Researcher: The target is a YdbL family protein from Oceanospirillaceae, possibly just one domain of it.
Its sequence is: MIKYALKTVMKPFILLTLMFSLANTAWALSLDEAKSQGLVGELSNGYLGLVKNGNAAVKNLVDDINRKRRAAYAAKAKKAGVELKIIEIRIGERLQERANKGEYVQRSNGQWQQK
The starting binder is a nanobody, numbered sequentially rather than by an antibody scheme: EVQLVESGGGLVQPGGSLRLSCAASGFTITSYSMAWFRQAPGKEREGVSGIDPDLDIAYYADSVKGRFTISSDNAKNTVYLQMNSLRPEDTAVYYCARQSRKSLGGSLSPADAYWGKGTLVTVSS

The predicted pose of the binder on its target:
């Protein structure tokens, strides 16, 4: 009884573990991959935005990167003696300008443009 | 051909300072994101600091923030890591890395990086 029940449980568990491992590997996105898949793009304010409704992994990637960007922009603004917004806008314009062909940038009307 | 040559490692006492250099050749650093990673014995390679030399935007791992400063001399195609207030836990091989520009402010992820050979930093009494 216990031996058979363990084997039955192990089969579903092994399959779920395999699918979980593959799903984690498939959803462990770099910024480069997320941009190339058209999931994220550059806003004009220096931050990433979601091009499409993404899953939790994409949203977490965007949130983590934007938090790190804000810290870096704030440090640069303090060193330069300017408002944070000035750095955000300047970097945002530059990031949109240098975005690769096929990547997304957000227009002033809120619509995404593919470069 | 692409090369990254690290230098400036050595033995230093706790509280001391070192300056690492990464001389790049075969590409222009302003076309890429550049970073320092480190690997202590028995541990995974971890991101330390990154820079976008074109935008002059730098970021740091929490463990080194306030103690380490990354910079670039774009004319010399060279990246530096000034390491102050060194601790024994900073002991590692330090690697210069070339990463894509898409890594701006993102994770210090080792994926798709081009690596230098590394320079050893030992912080010990």
């Amino acid at each position: 009884m216990i031996k058979y029940a363990l084997k039955t449980v192990m089969k579903p568990f092994i399959l779920l573990t395999l699918m979980f491992s593959l799903a984690n590997t498939a959803w462990a996105l770099s910024l480069d991959e997320a941009k190339s898949q058209g999931l994220v793009g550059e806003l004009s304010n220096g931050y990433l935005g979601l091009v499409k409704n993404g899953n939790a992994a994409v949203k977490n990637l965007v949130d983590d990167i934007n938090r790190k960007r804000r810290a870096a922009y704030a440090a640069k603004a303090k060193k330069a003696g300017v408002e944070l917004k000035i750095i955000e806008i300047r970097i945002g314009e530059r990031l949109q300008e240098r975005a690769n062909k096929g990547e997304y940038v957000q227009r002033s009307n809120g619509q995404w443009q593919q470069k | 051909e692409v090369q990254l040559v690290e230098s400036g490692g050595g033995l230093v006492q706790p509280g001391g300072s070192l300056r690492l250099s990464c001389a790049a050749s075969g590409f222009t650093i302003t076309s890429y994101s550049m970073a320092w990673f480190r690997q202590a014995p028995g541990k995974e390679r971890e991101g330390v600091s990154g820079i976008d030399p074109d935008l002059d935007i730098a970021y740091y791992a929490d463990s080194v923030k306030g103690r380490f400063t990354i910079s670039s001399d774009n004319a010399k195609n060279t990246v530096y890591l000034q390491m102050n207030s060194l601790r024994p836990e900073d002991t590692a091989v330090y690697y210069c890395a070339r990463q894509s520009r898409k890594s701006l402010g993102g994770s210090l992820s080792p994926a798709d990086a081009y690596w230098g050979k590394g320079t050893l930093v030992t912080v010990s009494s």
What does the site look like?

Modeller: It is mostly helical. The target presents basic residues, including Lys68, Arg69, Lys76, Arg94 and Arg98, among the hydrophobic Leu31, Ile65, Ala72, Tyr73, Ile91 and Leu95. The nanobody meets it with its CDR2 and CDR3 loops. Every structure and verdict here comes from computer prediction, with no laboratory measurement behind it.

Researcher: Take the starting design as the baseline, meaning the best so far. What do D54Y and D56Q do in CDR2?

Modeller: The pair is predicted to be severely damaging. In the baseline, the binder's Asp54 forms salt bridges with target Arg94 and Arg98, and its Asp56 with target Lys76. The variant has no reliable placement on the target, plausibly because both negative charges are gone.

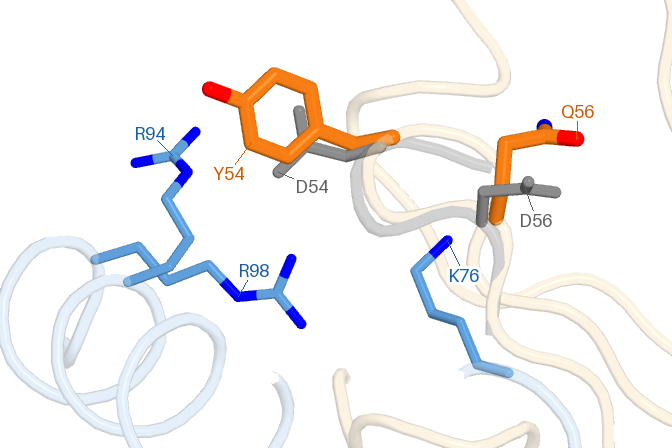
D54Y and D56Q on the earlier pose beside target Lys76, Arg94 and Arg98, with old side chains gray, new ones orange and target residues blue. Here and below, any dashes link polar atoms that lie close in one sampled model; only those that persist from model to model count as bonds in the text.

Researcher: And S100P with R101Y, in CDR3?

Modeller: Heavily damaging, by the prediction. Binder Ser100 hydrogen-bonds to target Asp32, while proline makes no stable contact. Tyr101 lies against that aspartate, whereas Arg101 rests on target Arg98. The binder shifts, and although its Leu104 gains target Tyr73, its Asp56 salt bridge and Ile57's contact with that tyrosine disappear. Removing a clash of like charges evidently guarantees nothing.

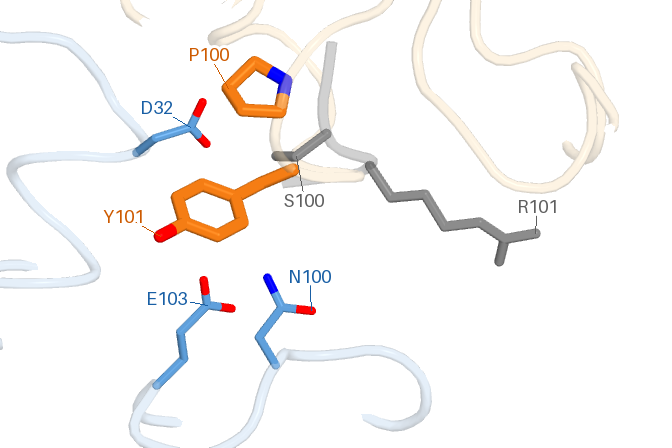
S100P and R101Y near target Asp32, Asn100 and Glu103, with the old binder overlaid on the new pose.

Researcher: How about K102S with G105E?

Modeller: This variant is predicted to be advantageous and becomes the baseline. Binder Ser102 only grazes target Arg98, giving up the lysine's packing on target Asp32 and Lys35 and its salt bridge to target Glu103. But binder Glu105 packs against target Leu31 and Ile65, where glycine offers little, presumably using its side-chain carbons. The binder's Ile57, Ser103 and Leu104 also gain contacts with target Ala72, Arg69 and Tyr73, respectively. Neither substitution can be credited alone.

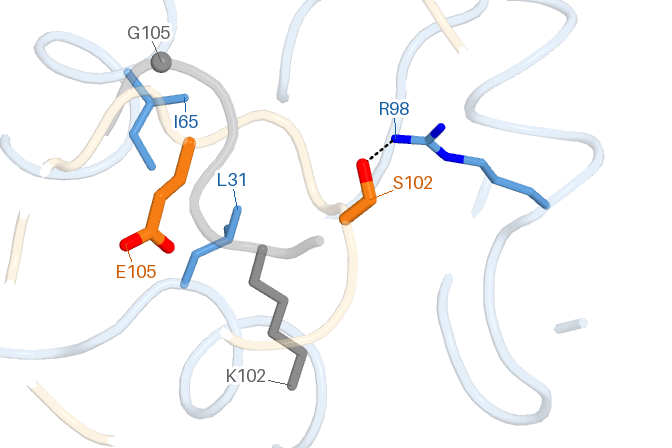
K102S and G105E with target Leu31, Ile65 and Arg98, the old binder overlaid on the new pose.

Researcher: What happens with I57Y and R101F?

Modeller: They are predicted to be very damaging. Binder Ile57 nestles among target Ala72, Tyr73, Lys76 and Ile91, while binder Arg101 only brushes the target. With both aromatic, no trustworthy complex emerges. Tyrosine may be too large for the isoleucine's niche, though the phenylalanine could contribute.

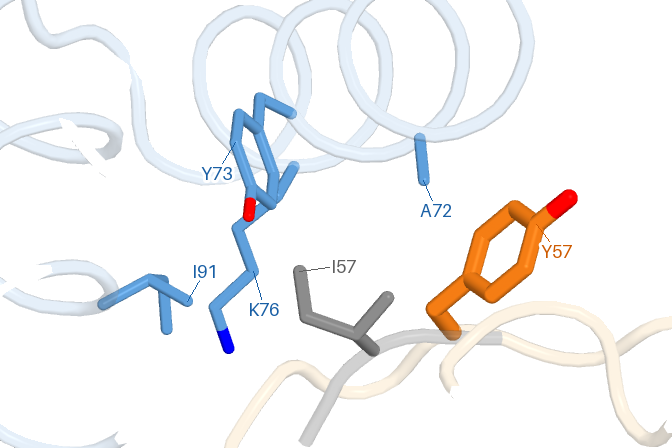
I57Y among target Ala72, Tyr73, Lys76 and Ile91.

Researcher: Suppose D56Q is paired with G106W.

Modeller: The prediction is plainly damaging. Binder Gln56 hardly reaches target Lys76, so the salt bridge is lost, and binder Trp106 only skims target Lys68, as glycine does. The binder's Ile57 also leaves target Ala72, and its Leu104 loses a backbone hydrogen bond to target Arg69. The neutral amide seems a poor substitute for the acid.

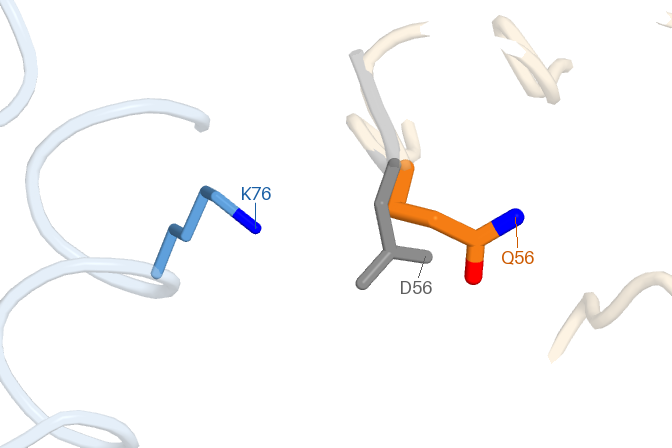
D56Q beside target Lys76.

Researcher: Y59L together with R101T?

Modeller: That combination is predicted to be strongly damaging. Binder Tyr59 covers target Lys68 and Ala72, but leucine reaches only the lysine. Binder Thr101 gains a backbone hydrogen bond to target Arg98, and Ser102 also adds hydrogen bonds. However, the binder's Leu55 and Ile57 lose some packing, its Ser103 releases target Arg69, and its Asp112 nears the like-charged target Asp32. The new bonds apparently cannot compensate.

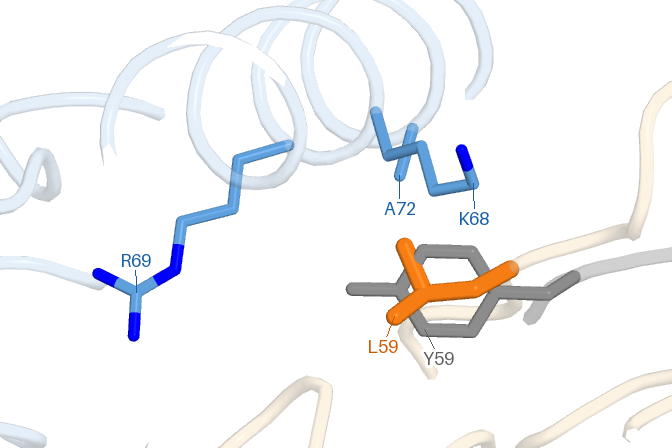
Y59L near target Lys68, Arg69 and Ala72.

Researcher: What about D52S and L55F?

Modeller: A large damaging effect is predicted. Binder Asp52 forms a salt bridge with target Arg98, and serine keeps no lasting contact. Binder Phe55 retains the leucine's packing on target Ile91, Arg94 and Leu95 but misses Arg98. Both substitutions withdraw from the same arginine, which suggests it is an anchor.

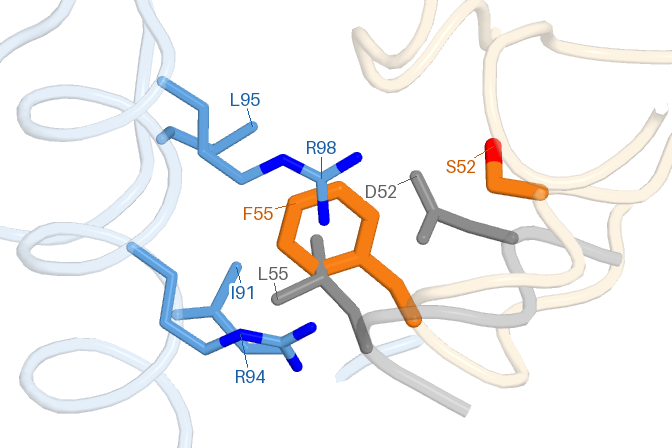
D52S and L55F with target Ile91, Arg94, Leu95 and Arg98.

Researcher: How do D52H and D56E fare?

Modeller: They come out as severely damaging in the prediction. The binder's aspartates pair with target Arg98 and Lys76, and the variant cannot be placed with confidence. Glutamate keeps its charge while histidine is mostly neutral, so suspicion falls on D52H, but the longer acid may also fit poorly.

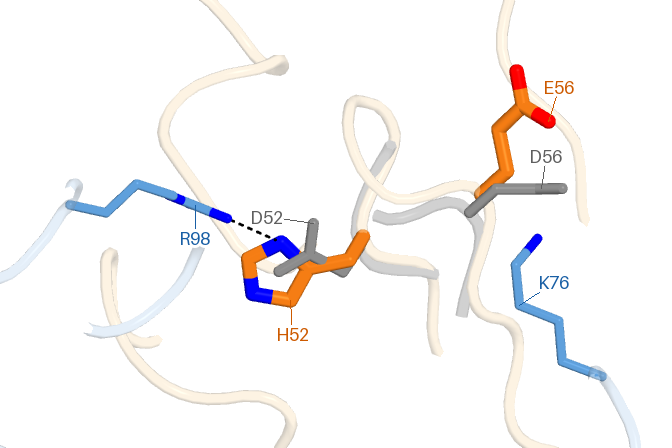
D52H and D56E beside target Lys76 and Arg98.

Researcher: And I57Y combined with S102P?

Modeller: It is predicted to be highly damaging. Again no dependable binding arrangement appears. Binder Ser102 has little contact to lose, though proline could distort its loop. Two such results with I57Y suggest that the space by target Tyr73 and Ile91 suits a compact side chain.

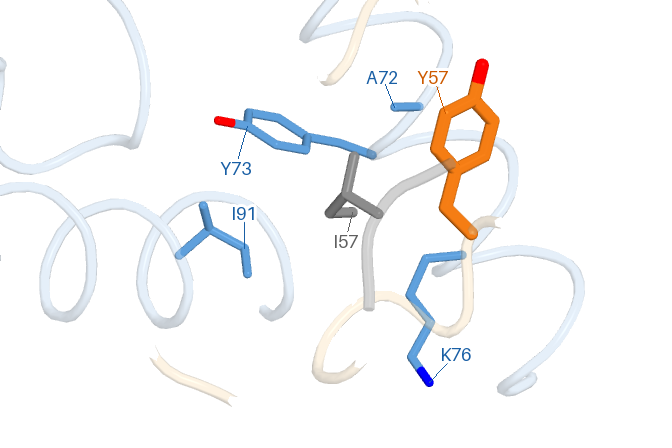
I57Y with target Ala72, Tyr73, Lys76 and Ile91.

Researcher: What does S100P do alongside S103N?

Modeller: The pair is predicted to be advantageous, so both substitutions join the baseline. Binder Ser100 now only grazes target Asp32, and proline has no persistent contact. Binder Asn103 keeps the serine's backbone hydrogen bond to target Arg69. These contacts don't explain the gain, though loop shape might. The earlier loss with S100P may therefore reflect R101Y or the different baseline.

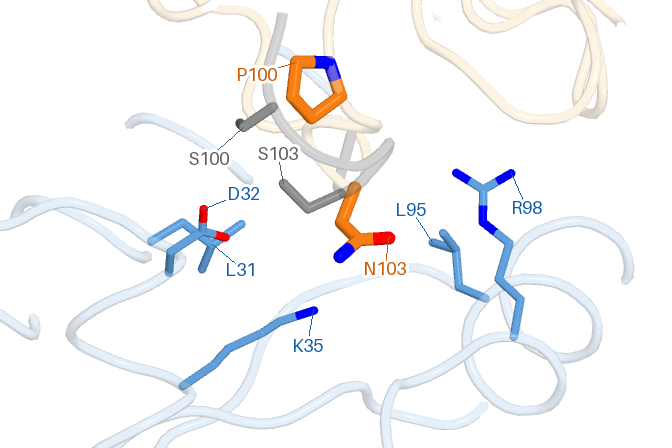
S100P and S103N near target Leu31, Asp32, Lys35, Leu95 and Arg98.

Researcher: Now D52N with Y59E?

Modeller: Predicted to be damaging, by a wide margin. Binder Asn52 manages a hydrogen bond to target Arg98 in place of the salt bridge, and binder Glu59 loses the tyrosine's packing on target Lys68 and Ala72. The binder's Leu55 and Ile57 shed contacts too. An acid near a lysine apparently need not pair with it.

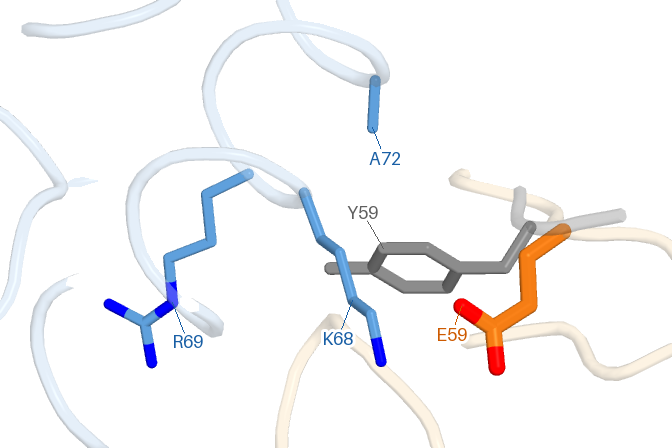
Y59E near target Lys68, Arg69 and Ala72.

Researcher: What is the effect of D54W and S102A?

Modeller: The prediction is again very damaging. No credible complex forms. Binder Ser102 scarcely meets target Leu31, whereas binder Asp54 bridges target Arg94 and Arg98. Replacing that acid with a bulky ring is the likelier cause, consistent with the D54Y variant.

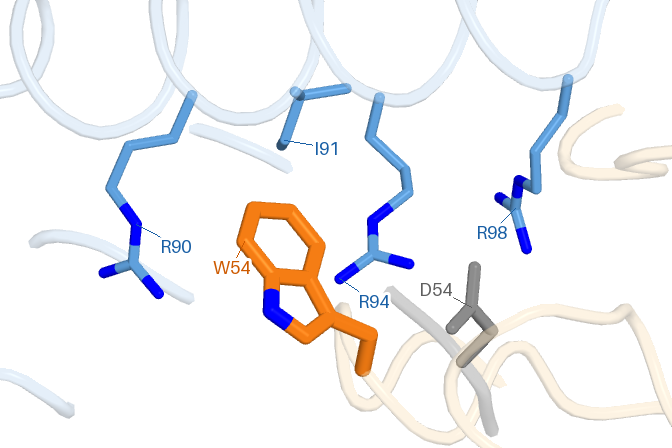
D54W with target Arg90, Ile91, Arg94 and Arg98.

Researcher: And D56H with R101Q?

Modeller: Together they are predicted to be severely damaging. The baseline has binder Asp56 paired with target Lys76 and binder Arg101 against target Arg98, while the variant's position is too uncertain to read. Arginines can stack despite their charge, so either loss might matter.

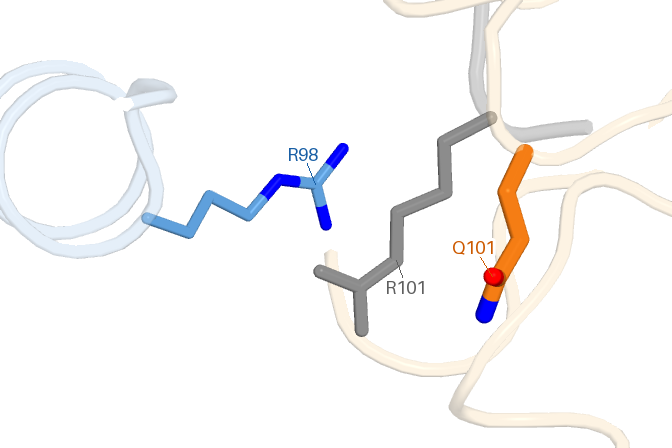
R101Q laid onto the earlier pose beside target Arg98.

Researcher: How does L55I with S102K compare?

Modeller: This variant is predicted to be tolerated, with essentially no change, so the baseline stays. Binder Ile55 keeps target Ile91 and Arg94 but loses Leu95 and Arg98. Binder Lys102, like serine, just brushes target Leu31. A similarly sized aliphatic residue seems adequate at 55, unless the two substitutions offset each other.

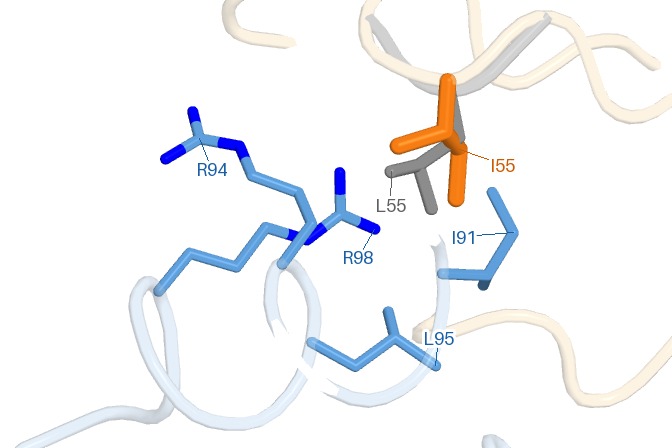
L55I among target Ile91, Arg94, Leu95 and Arg98.

Researcher: What about L104F with E105G?

Modeller: A clearly damaging effect is predicted. Binder Phe104 preserves the leucine's backbone hydrogen bond to target Arg69 and its packing on Arg69, Tyr73 and Leu95. Gly105, however, gives up the glutamate's packing on target Leu31 and Ile65. The binder shifts, gaining contacts with target Asp32 and Lys76 but losing its Asn103 bond to Arg69. This fits a useful role for Glu105, without isolating it.

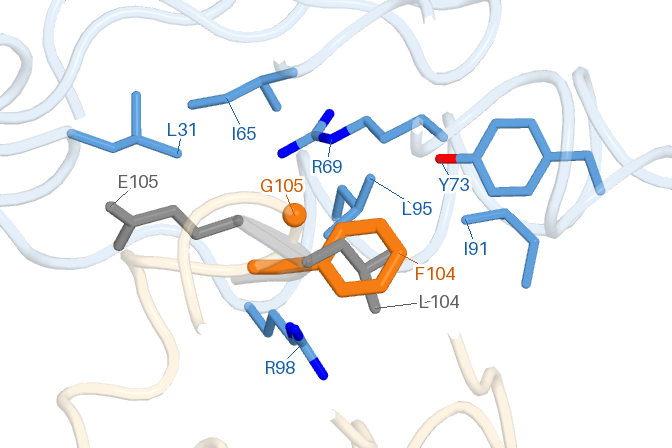
L104F and E105G with target Leu31, Ile65, Arg69, Tyr73 and Leu95.

Researcher: And Y59M with L104M?

Modeller: The methionines are predicted to be distinctly damaging. Binder Met59 keeps target Lys68 but loses Ala72. Binder Met104 still packs on target Arg69 and Tyr73, yet loses Leu95 and the backbone hydrogen bond. The binder's Asp56 gains a backbone bond to target Lys76, while its Ile57 leaves Tyr73. These flexible chains seem to fill the surface less well.

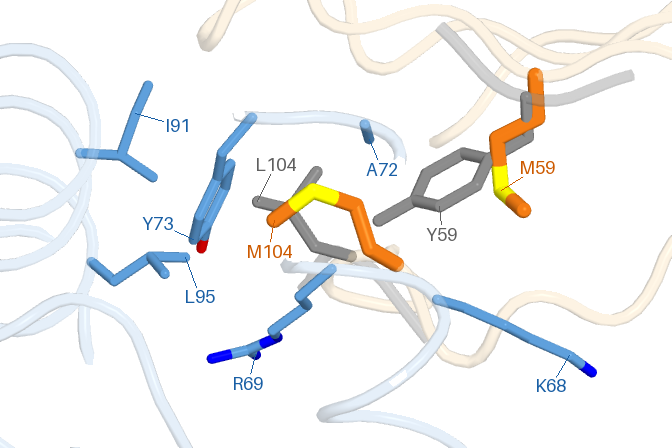
Y59M and L104M with target Lys68, Arg69, Ala72, Tyr73 and Leu95.

Researcher: Which design is best overall?

Modeller: The one carrying S100P, K102S, S103N and G105E, all in CDR3. It is predicted to be far better than the start, with a confidently modelled interface.
Its sequence is: EVQLVESGGGLVQPGGSLRLSCAASGFTITSYSMAWFRQAPGKEREGVSGIDPDLDIAYYADSVKGRFTISSDNAKNTVYLQMNSLRPEDTAVYYCARQPRSNLEGSLSPADAYWGKGTLVTVSS

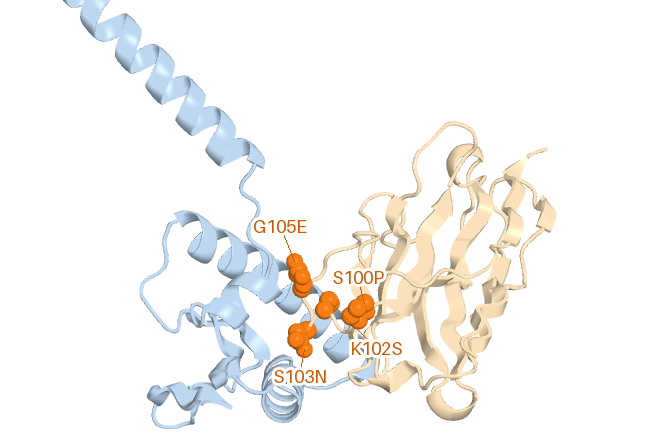
The final complex, with the target pale blue, the binder pale orange and side chains that differ from the start as orange spheres.

Researcher: So what does this target want from a binder?

Modeller: The predictions favor acids facing its basic residues: binder Asp52 and Asp54 for target Arg94 and Arg98, and binder Asp56 for target Lys76. They favor compact aliphatic side chains at binder positions 55 and 57, against the patch around target Ile91, and tyrosine at 59 across target Lys68 and Ala72.

In CDR3, they favor backbone hydrogen bonds from binder residues 103 and 104 to target Arg69, Leu104 against target Tyr73 and Leu95, and Glu105 against target Leu31 and Ile65. Binder position 102 appears to accept serine or lysine, and Pro100 is favored in company with Asn103.

They argue against neutralizing the binder's three aspartates, putting large rings at 54 or 57, or replacing its Tyr59 or Arg101, however awkward that arginine's charge looks. Since every substitution comes with a partner, these preferences for individual positions remain inferences.